The starting design is a 120-residue nanobody (VHH) directed at the urease accessory protein UreE from Alphaproteobacteria, or possibly one domain of it.

Target sequence: MMITLEFEARFLRRKRMLTDCGLPFIVDLPETVSLDAGDAFLLDDGRRVIVRAAAEPVVEIRHKNLAKIAWHIGNRHTPCEIRQDYLVIRRDHVLEDLLVRLGTTLAIAEAPFNPEGGAYGVGRTHGHAH

Starting nanobody: EVQLVESGGGLVQPGGSLRLSCTTSTSISSISRMGWYRQAPGKQRELVASINSLGITYYADSMKGRFTISRDNARNTVFLEMNNLTTEDTAVYYCNARIISVVGFPQRYWGQGTQVTVSS

Co-folded model of the target and the binder:
Amino acid sequence: MMITLEFEARFLRRKRMLTDCGLPFIVDLPETVSLDAGDAFLLDDGRRVIVRAAAEPVVEIRHKNLAKIAWHIGNRHTPCEIRQDYLVIRRDHVLEDLLVRLGTTLAIAEAPFNPEGGAYGVGRTHGHAH
Amino acid sequence: EVQLVESGGGLVQPGGSLRLSCTTSTSISSISRMGWYRQAPGKQRELVASINSLGITYYADSMKGRFTISRDNARNTVFLEMNNLTTEDTAVYYCNARIISVVGFPQRYWGQGTQVTVSS
């Protein structure tokens, strides 16, 4: 079974969920768990629910010096996906204005968002205050 | 409870290749993520590679291009193909499985490890 989730919905602790085919299940974890696309829940009956990344509004960011741009994005604690020739963030009006001032080219898209892991910055924050 | 059994370690000369195998006691398709870790003497255990339920892979930066992780669901087995080995690859290699249930803490299971030694 599959469940298709936008980035913010892939941080789960306690929530009633519905698989893509309509099967209900409940997540009830002692702490928030971050799920990547391709991770899976094991249900009580032994069936599994695989997480897929939903398409969502993102910005593709191009610049001659992507490392410099990625550093600026990481400095603001913003999740960022790193591709070979461009970076990706979720739509953020304030950060997009900054990136334009830094000389980037922006392209809006609807795409799955799979940002870089925590080793590359603080943009992947888990367990925001409730 | 998941049991993991590694095999395929051994002695190899620099520039050589090895293929490690990890067989699980449960269906590998029930496991959220499988991975290979290694620990050299006097060092901390480090991730080498991992693969999830959709076959999406991750490699530590120092292993890119030399190591390949793969899975065979029908045999409940995860492989690590290691090429162009150097003495710095000498370590015990451990298989790991991560299971995320809908209740309780995520569980990690470890094999006992297989020794890889690269020396001339």
């Amino acid at each position: 079974m599959m469940i298709t989730l936008e980035f913010e919905a892939r941080f789960l602790r306690r929530k009633r969920m519905l698989t893509d085919c309509g099967l209900p299940f409940i997540v009830d974890l002692p702490e928030t768990v971050s799920l990547d696309a391709g991770d899976a829940f094991l249900l009580d009956d032994g069936r599994r629910v695989i997480v897929r990344a939903a398409a969502e509004p993102v910005v593709e960011i191009r610049h001659k010096n992507l490392a410099k741009i990625a550093w600026h994005i990481g400095n603001r604690h913003t999740p960022c996906e790193i591709r070979q020739d461009y970076l990706v963030i979720r739509r953020d009006h304030v950060l997009e204005d900054l990136l334009v001032r830094l000389g980037t080219t922006l392209a809006i898209a609807e795409a799955p968002f799979n940002p870089e892991g925590g080793a590359y910055g603080v943009g992947r924050t888990h367990g925001h205050a409730h | 409870e998941v049991q993991l059994v590694e095999s395929g370690g051994g002695l190899v000369q620099p520039g050589g290749s090895l293929r490690l195998s990890c067989t699980t006691s449960t269906s590998i398709s029930s496991i959220s993520r499988m991975g290979w870790y290694r620990q050299a003497p006097g060092k901390q255990r480090e991730l080498v590679a991992s693969i999830n339920s959709l076959g999406i892979t991750y490699y530590a930066d120092s292993m890119k291009g030399r190591f390949t992780i793969s899975r065979d669901n029908a045999r409940n087995t995860v492989f690590l193909e290691m090429n162009n080995l150097t003495t710095e690859d000498t370590a015990v290699y451990y298989c790991n499985a991560r299971i995320i249930s809908v209740v309780g803490f995520p569980q990690r299971y470890w094999g006992q490890g297989t020794q890889v030694t690269v020396s001339s």

Numbering runs sequentially along each chain and follows no antibody scheme. All structures and changes in binding described here are computational predictions, and none has been checked by measurement.

The nanobody uses all three CDRs. In CDR1, S29 hydrogen-bonds to target R48 and S32 to the backbone of target A40, while R33 forms a salt bridge with target D39. In CDR2, N52, S53, L54 and I56 gather around target A37, G38 and I50. CDR3 makes backbone hydrogen bonds with target D28 and L42 and lays I99, I100 and V102 over the target's hydrophobic F25, F41, L42 and L43. Further along that loop, F105 and P106 rest against target P30, E31 and V33.

Each design is built on, and compared with, the best one so far, called the reference.

## Design 1: S101K

S101 in CDR3 only grazes target L29, F41 and L42. With lysine in its place the modelled interface improves, and this design becomes the reference. K101 lies against target L42 and forms no salt bridge, so the gain probably comes from the hydrocarbon stem of lysine covering a nonpolar surface that serine can hardly reach.

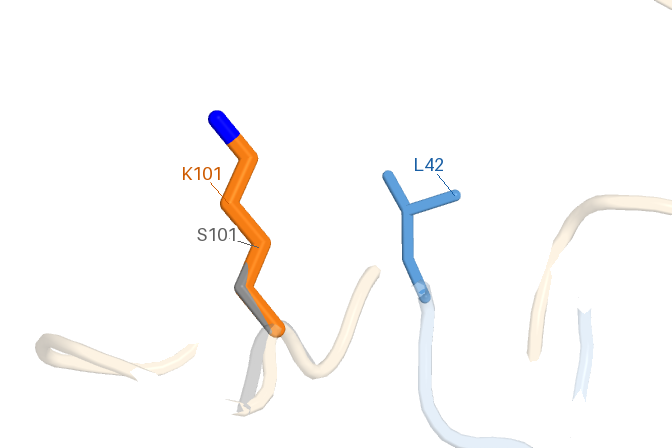
S101K beside target L42, with the old side chain in gray, the new one in orange and the target in blue. Here and below, any dashes link polar atoms that lie close in one sampled model; the description keeps to bonds found in a majority of the models.

## Design 2: I31L

I31 in CDR1, which has no lasting contact with the target, becomes leucine. The replacement is predicted to destabilize the complex and is dropped. L31 makes no steady contact either, but binder S32 loses its hydrogen bond to target A40, and binder L54 trades target I50 for A37. The β-branched isoleucine may help hold the neighbouring contact residues in position.

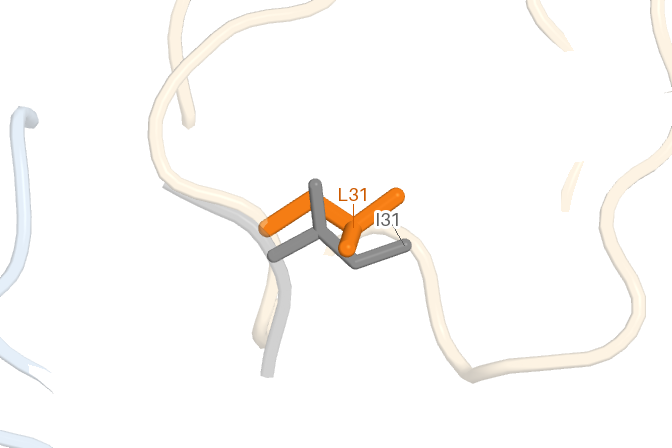
I31L in CDR1, with no target residue near enough to be drawn.

## Design 3: S53L/L54I/I100T/G104R

In CDR2, S53 hydrogen-bonds to target G38, and both it and L54 touch target I50. In CDR3, I100 sits on target F41 and pairs with the backbone of L42, while G104 skims target D28, L29 and P30. Replacing all four is predicted to be severely damaging, so the reference stands.

The nanobody can no longer be placed reliably, which leaves no new contacts to read. Crowding near target G38 and poorer coverage of F41 are possible causes, but this design cannot separate the replacements.

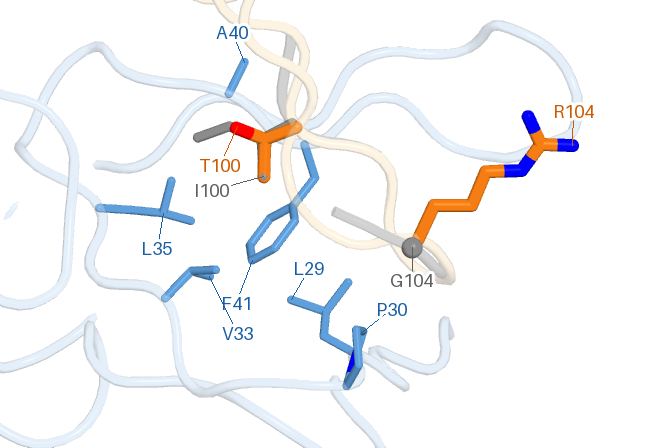
I100T and G104R with target L29, P30, V33, L35, A40 and F41.

## Design 4: S30K/S53A/L54F/Y58F

Binder S30 lies at the fringe of target R48, S53 and L54 meet target G38 and I50, and Y58 hydrogen-bonds to target D36. The modelled interface deteriorates sharply, and none of the replacements is kept.

K30 stays marginal, and A53 lacks the hydrogen bonds to target G38. F54 spreads across target A37, G38, I50 and R52, while F58, without a hydroxyl, leaves D36 for target G117 and G118. The added aromatic contact seems not to make up for the lost polar anchoring of CDR2, though no single replacement can be blamed.

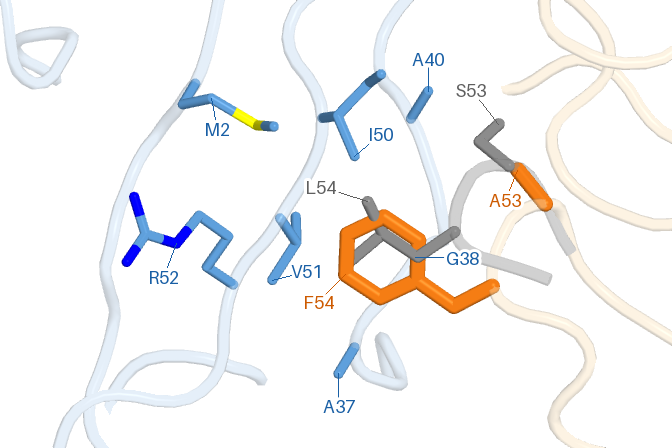
L54F and S53A amid target residues including A37, G38, I50 and R52.

## Design 5: N52S/I100D/V102A/F105S

Binder N52 hydrogen-bonds to the backbone of target A37. In CDR3, I100 covers target F41, V102 covers F25 and F41, and F105 leans on P30 and E31. This set is predicted to destabilize the complex greatly and is discarded.

The nanobody shifts. S52 lacks the bond to target A37, S105 scarcely reaches target P30, and D100 sits close to the like charge of target D39. A102 still touches target F41. Binder R98 gains a salt bridge to target D39, but binder R33 loses its bridges to D36 and D39. Putting a carboxylate at a hydrophobic site beside an acidic loop is a plausible part of the cost.

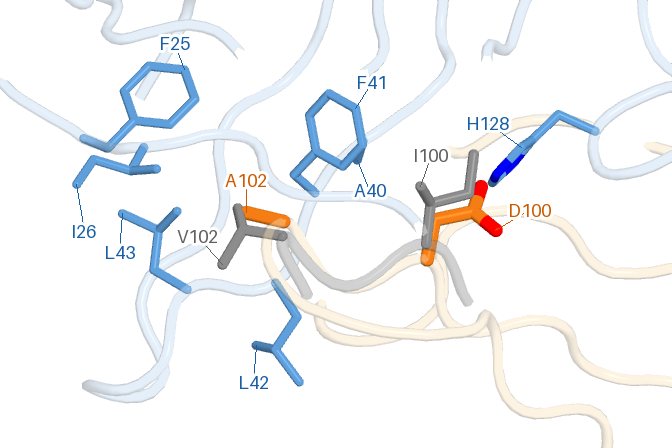
V102A and I100D with target residues including F25, F41, L42 and L43.

## Design 6: R108T

R108 in CDR3 brushes the target's terminal H128, A129 and H130. Threonine is predicted to be tolerated, without clear gain, and the reference is unchanged. T108 has no persistent target contact, which suggests that the arginine's loose approach to the tail contributes little.

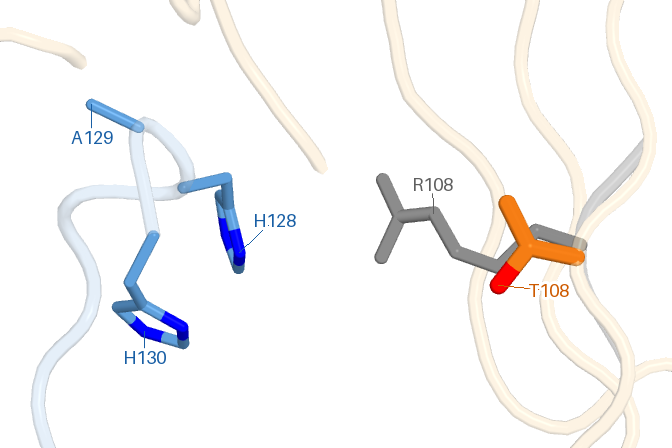
R108T near target H128, A129 and H130.

## Design 7: S30V/Y58T/R98N/I100L

Binder S30 is just within reach of target R48, Y58 hydrogen-bonds to target D36, R98 engages target H128, and I100 rests on target F41. After these replacements the modelled interface is about as good as before, and they are not carried forward.

L100 preserves both the contact with target F41 and the backbone bond to L42. V30 now touches target L42 as binder K101 lets go of it, and T58 and N98 have no steady partners. Either gains offset losses, or the lost contacts are worth little. Leucine appears to be an adequate aliphatic stand-in at position 100, at least in this combination.

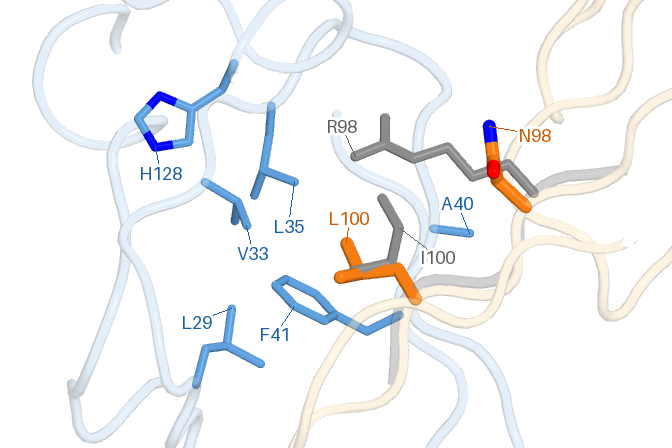
I100L and R98N with target residues including V33, L35, F41 and H128.

## Design 8: S32T

S32 in CDR1 touches target A40 and hydrogen-bonds to its backbone. Threonine is predicted neither to stabilize nor to destabilize the complex appreciably, so serine stays. T32 retains the bond and adds contact with target D39, while in CDR2 a hydrogen bond to target G38 is lost by S53 and gained by L54. The shared hydroxyl likely does the useful work, with the extra methyl making little difference.

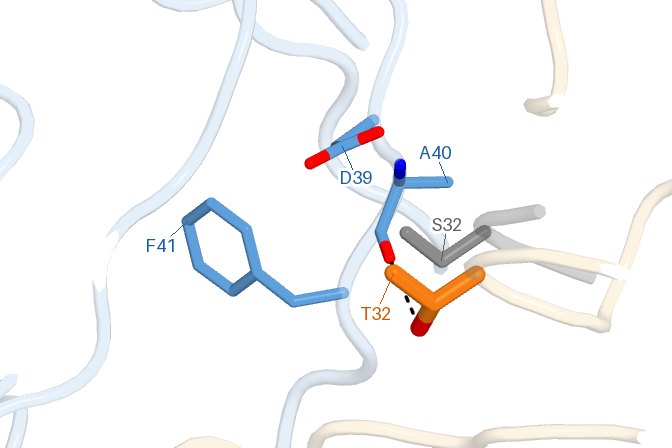
S32T against target D39, A40 and F41.

## Design 9: G104I

G104 in CDR3 makes only glancing contact with target D28, L29 and P30. With isoleucine here the modelled interface deteriorates, and glycine is retained.

The binding pose moves, bringing I104 against target L23, L43 and D45, with a backbone hydrogen bond to D44. Meanwhile binder V102 loses its backbone bond to target D28, and F105 comes off target P30. The loop may need the small size or flexibility of glycine to keep its alignment, and the new contacts evidently do not repay the disruption.

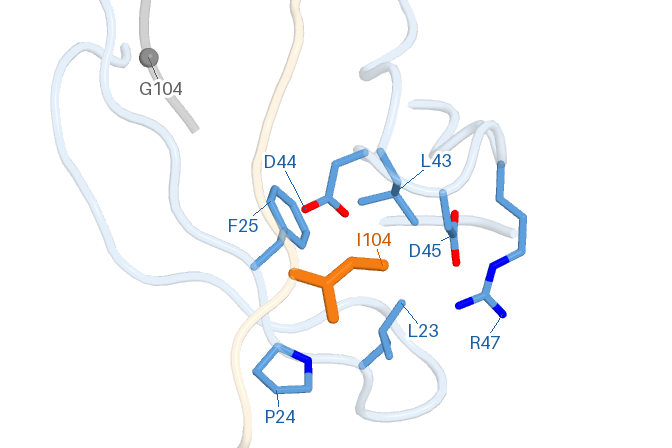
G104I, with the old binder laid onto the new pose, near target residues including L23, L43, D44 and D45.

## Design 10: L54R

L54 in CDR2 nestles against target G38 and I50. Arginine is predicted to be highly damaging and is not adopted. No dependable bound arrangement emerges, so the reason can only be inferred from the reference: a long, charged side chain probably suits this small nonpolar patch poorly, and the nearby target R52 may repel it.

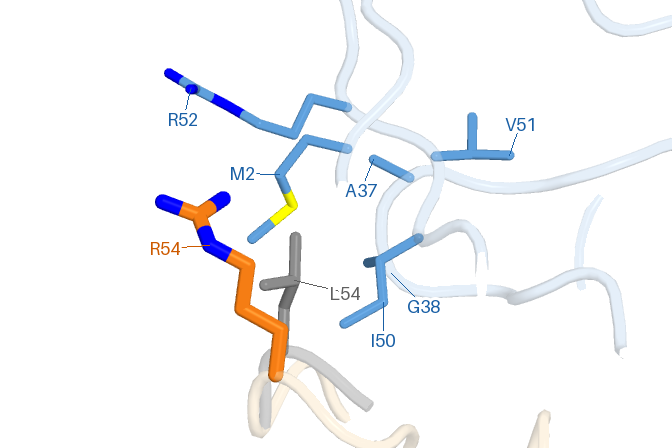
L54R, laid onto the earlier design's pose, with target residues including G38, I50 and R52.

## Design 11: S32N/N52S/K101P/F105D

Binder S32 and N52 hydrogen-bond to the target backbone at A40 and A37, respectively. K101 lies on target L42, and F105 on target P30 and E31. Together the replacements are predicted to destabilize the complex severely, and the reference holds.

The position of the nanobody is too uncertain to assign contacts. Proline could distort the stretch of CDR3 that pairs with the target backbone, and aspartate would bring negative charge toward target E31, but both explanations are conjecture.

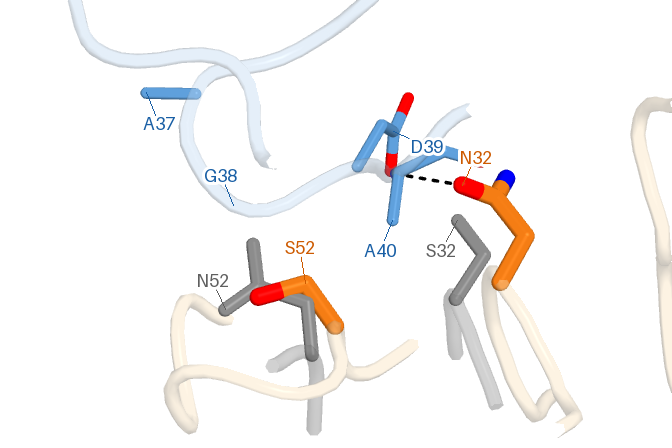
S32N and N52S beside target A37, G38, D39 and A40.

## Design 12: G104R

Binder G104, at the edge of target D28, L29 and P30, becomes arginine as in design 3, now without other replacements. The modelled interface deteriorates drastically, and glycine again stays. The nanobody finds no well-defined placement. This replacement alone could therefore account for design 3, although that does not clear its companions. Since isoleucine also does harm, the loss of glycine is a likelier common cause than charge.

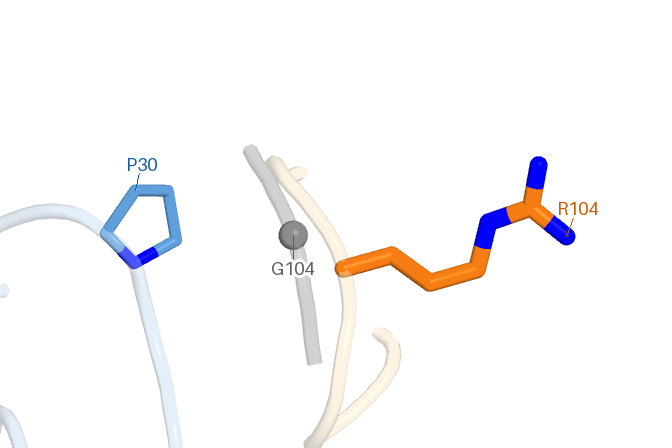
G104R next to target P30.

## Design 13: Y58K

Y58 in CDR2 hydrogen-bonds to target D36. Lysine is predicted to be advantageous, and the new reference carries S101K/Y58K. K58 forms a salt bridge with the same aspartate. Design 7 gives up the tyrosine's hydrogen bond at no net cost, so the benefit here probably comes from adding a positive charge opposite this acidic loop.

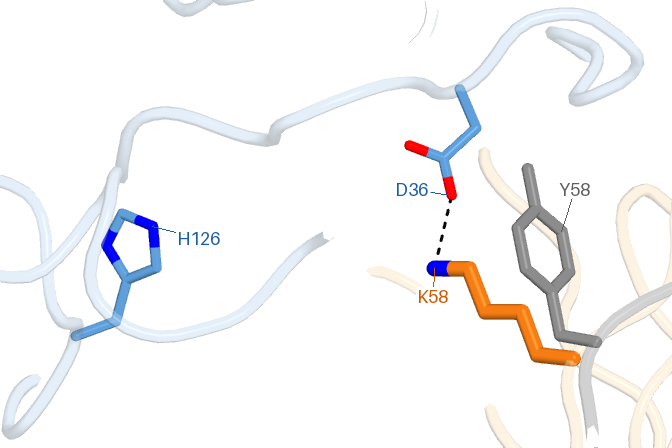
Y58K with target D36 and H126.

## Design 14: S30N/V102A/V103R/P106V

Binder S30 lightly contacts target L42 and R48. V102 covers target F25 and F41 and bonds to the backbone of D28, V103 grazes target D28 and L29, and P106 sits on target V33. The combination is predicted to stabilize the complex, and all four replacements enter the reference.

N30 remains peripheral, and V106 keeps the contact with target V33. A102 gives up target F25 but still touches F41, and its backbone pairs with both D28 and L42. R103 lies along target I26. Elsewhere, binder R98 gains a salt bridge to target D39, and F105 loses touch with target E31. A smaller residue at 102 may let the backbones pair more closely. However, V102A also appears in the damaging design 5 and is never tested alone, so the credit belongs to the set.

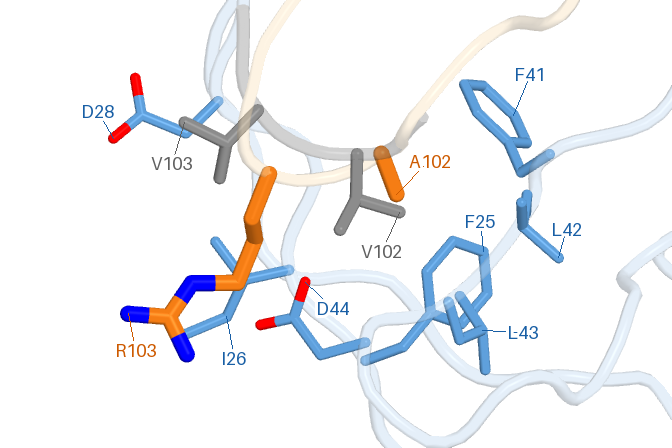
V102A and V103R with target residues including F25, I26, D28, F41 and L42.

## Design 15: I100F

I100 in CDR3 contacts target F41 and pairs with the backbone of target L42. Phenylalanine is predicted to be strongly damaging, so isoleucine remains. F100 keeps those interactions and also reaches target L35 and D39, but binder R98 loses its salt bridge to D39 and S53 loses a hydrogen bond to target G38. The ring probably crowds the polar contacts around target D39 in a way that isoleucine does not.

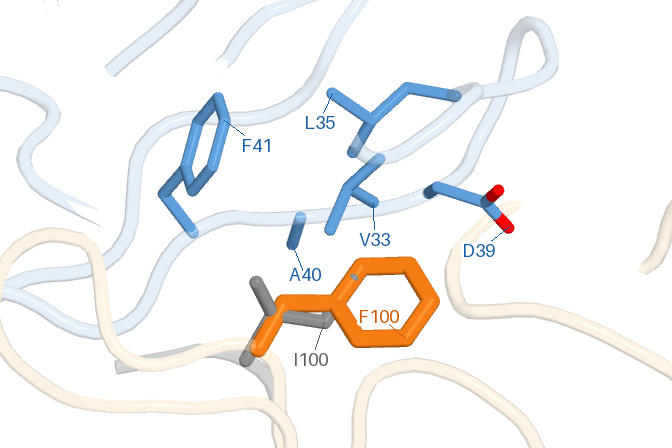
I100F among target V33, L35, D39, A40 and F41.

## The final design and what the target favors

The best design overall is design 14, which carries S30N/Y58K/S101K/V102A/V103R/P106V. Its modelled interface is greatly improved over the start and is predicted with confidence.

Final nanobody: EVQLVESGGGLVQPGGSLRLSCTTSTSISNISRMGWYRQAPGKQRELVASINSLGITKYADSMKGRFTISRDNARNTVFLEMNNLTTEDTAVYYCNARIIKARGFVQRYWGQGTQVTVSS

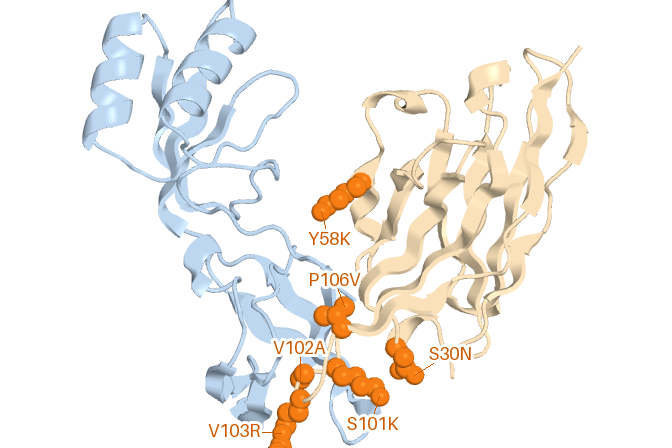
The whole final complex, with the target in pale blue, the binder in pale orange and the side chains that differ from the start as orange spheres.

The predictions favor a CDR3 whose backbone pairs with target D28 and L42 through binder positions 100, 102 and 104. Position 100 suits a medium aliphatic side chain over target F41, either isoleucine or perhaps leucine. Position 102 can be as small as alanine, and 104 is best left as glycine. Around this core, binder I99, R103, F105 and V106 cover target L42, I26, P30 and V33, respectively. Lysine is preferred to serine at 101, although its contact with target L42 is not a steady feature of the final model.

Opposite the acidic target D36 and D39, the predictions favor positive charge, supplied by binder R33, K58 and R98. The target backbone from A37 to A40 is matched by small polar residues: serine or threonine at binder position 32, along with N52 and S53. Leucine at 54 suits the patch around target G38 and I50, and isoleucine at 31 seems to support these contacts indirectly.

The replacements to avoid, each predicted to be damaging on its own, are G104I, G104R, L54R, I100F and I31L. Acidic residues at 100 or 105 and proline at 101 are also suspect, though they appear only in combinations. A larger side chain that touches more of this target tends to be disfavored when the existing backbone hydrogen bonds or salt bridges give way to accommodate it.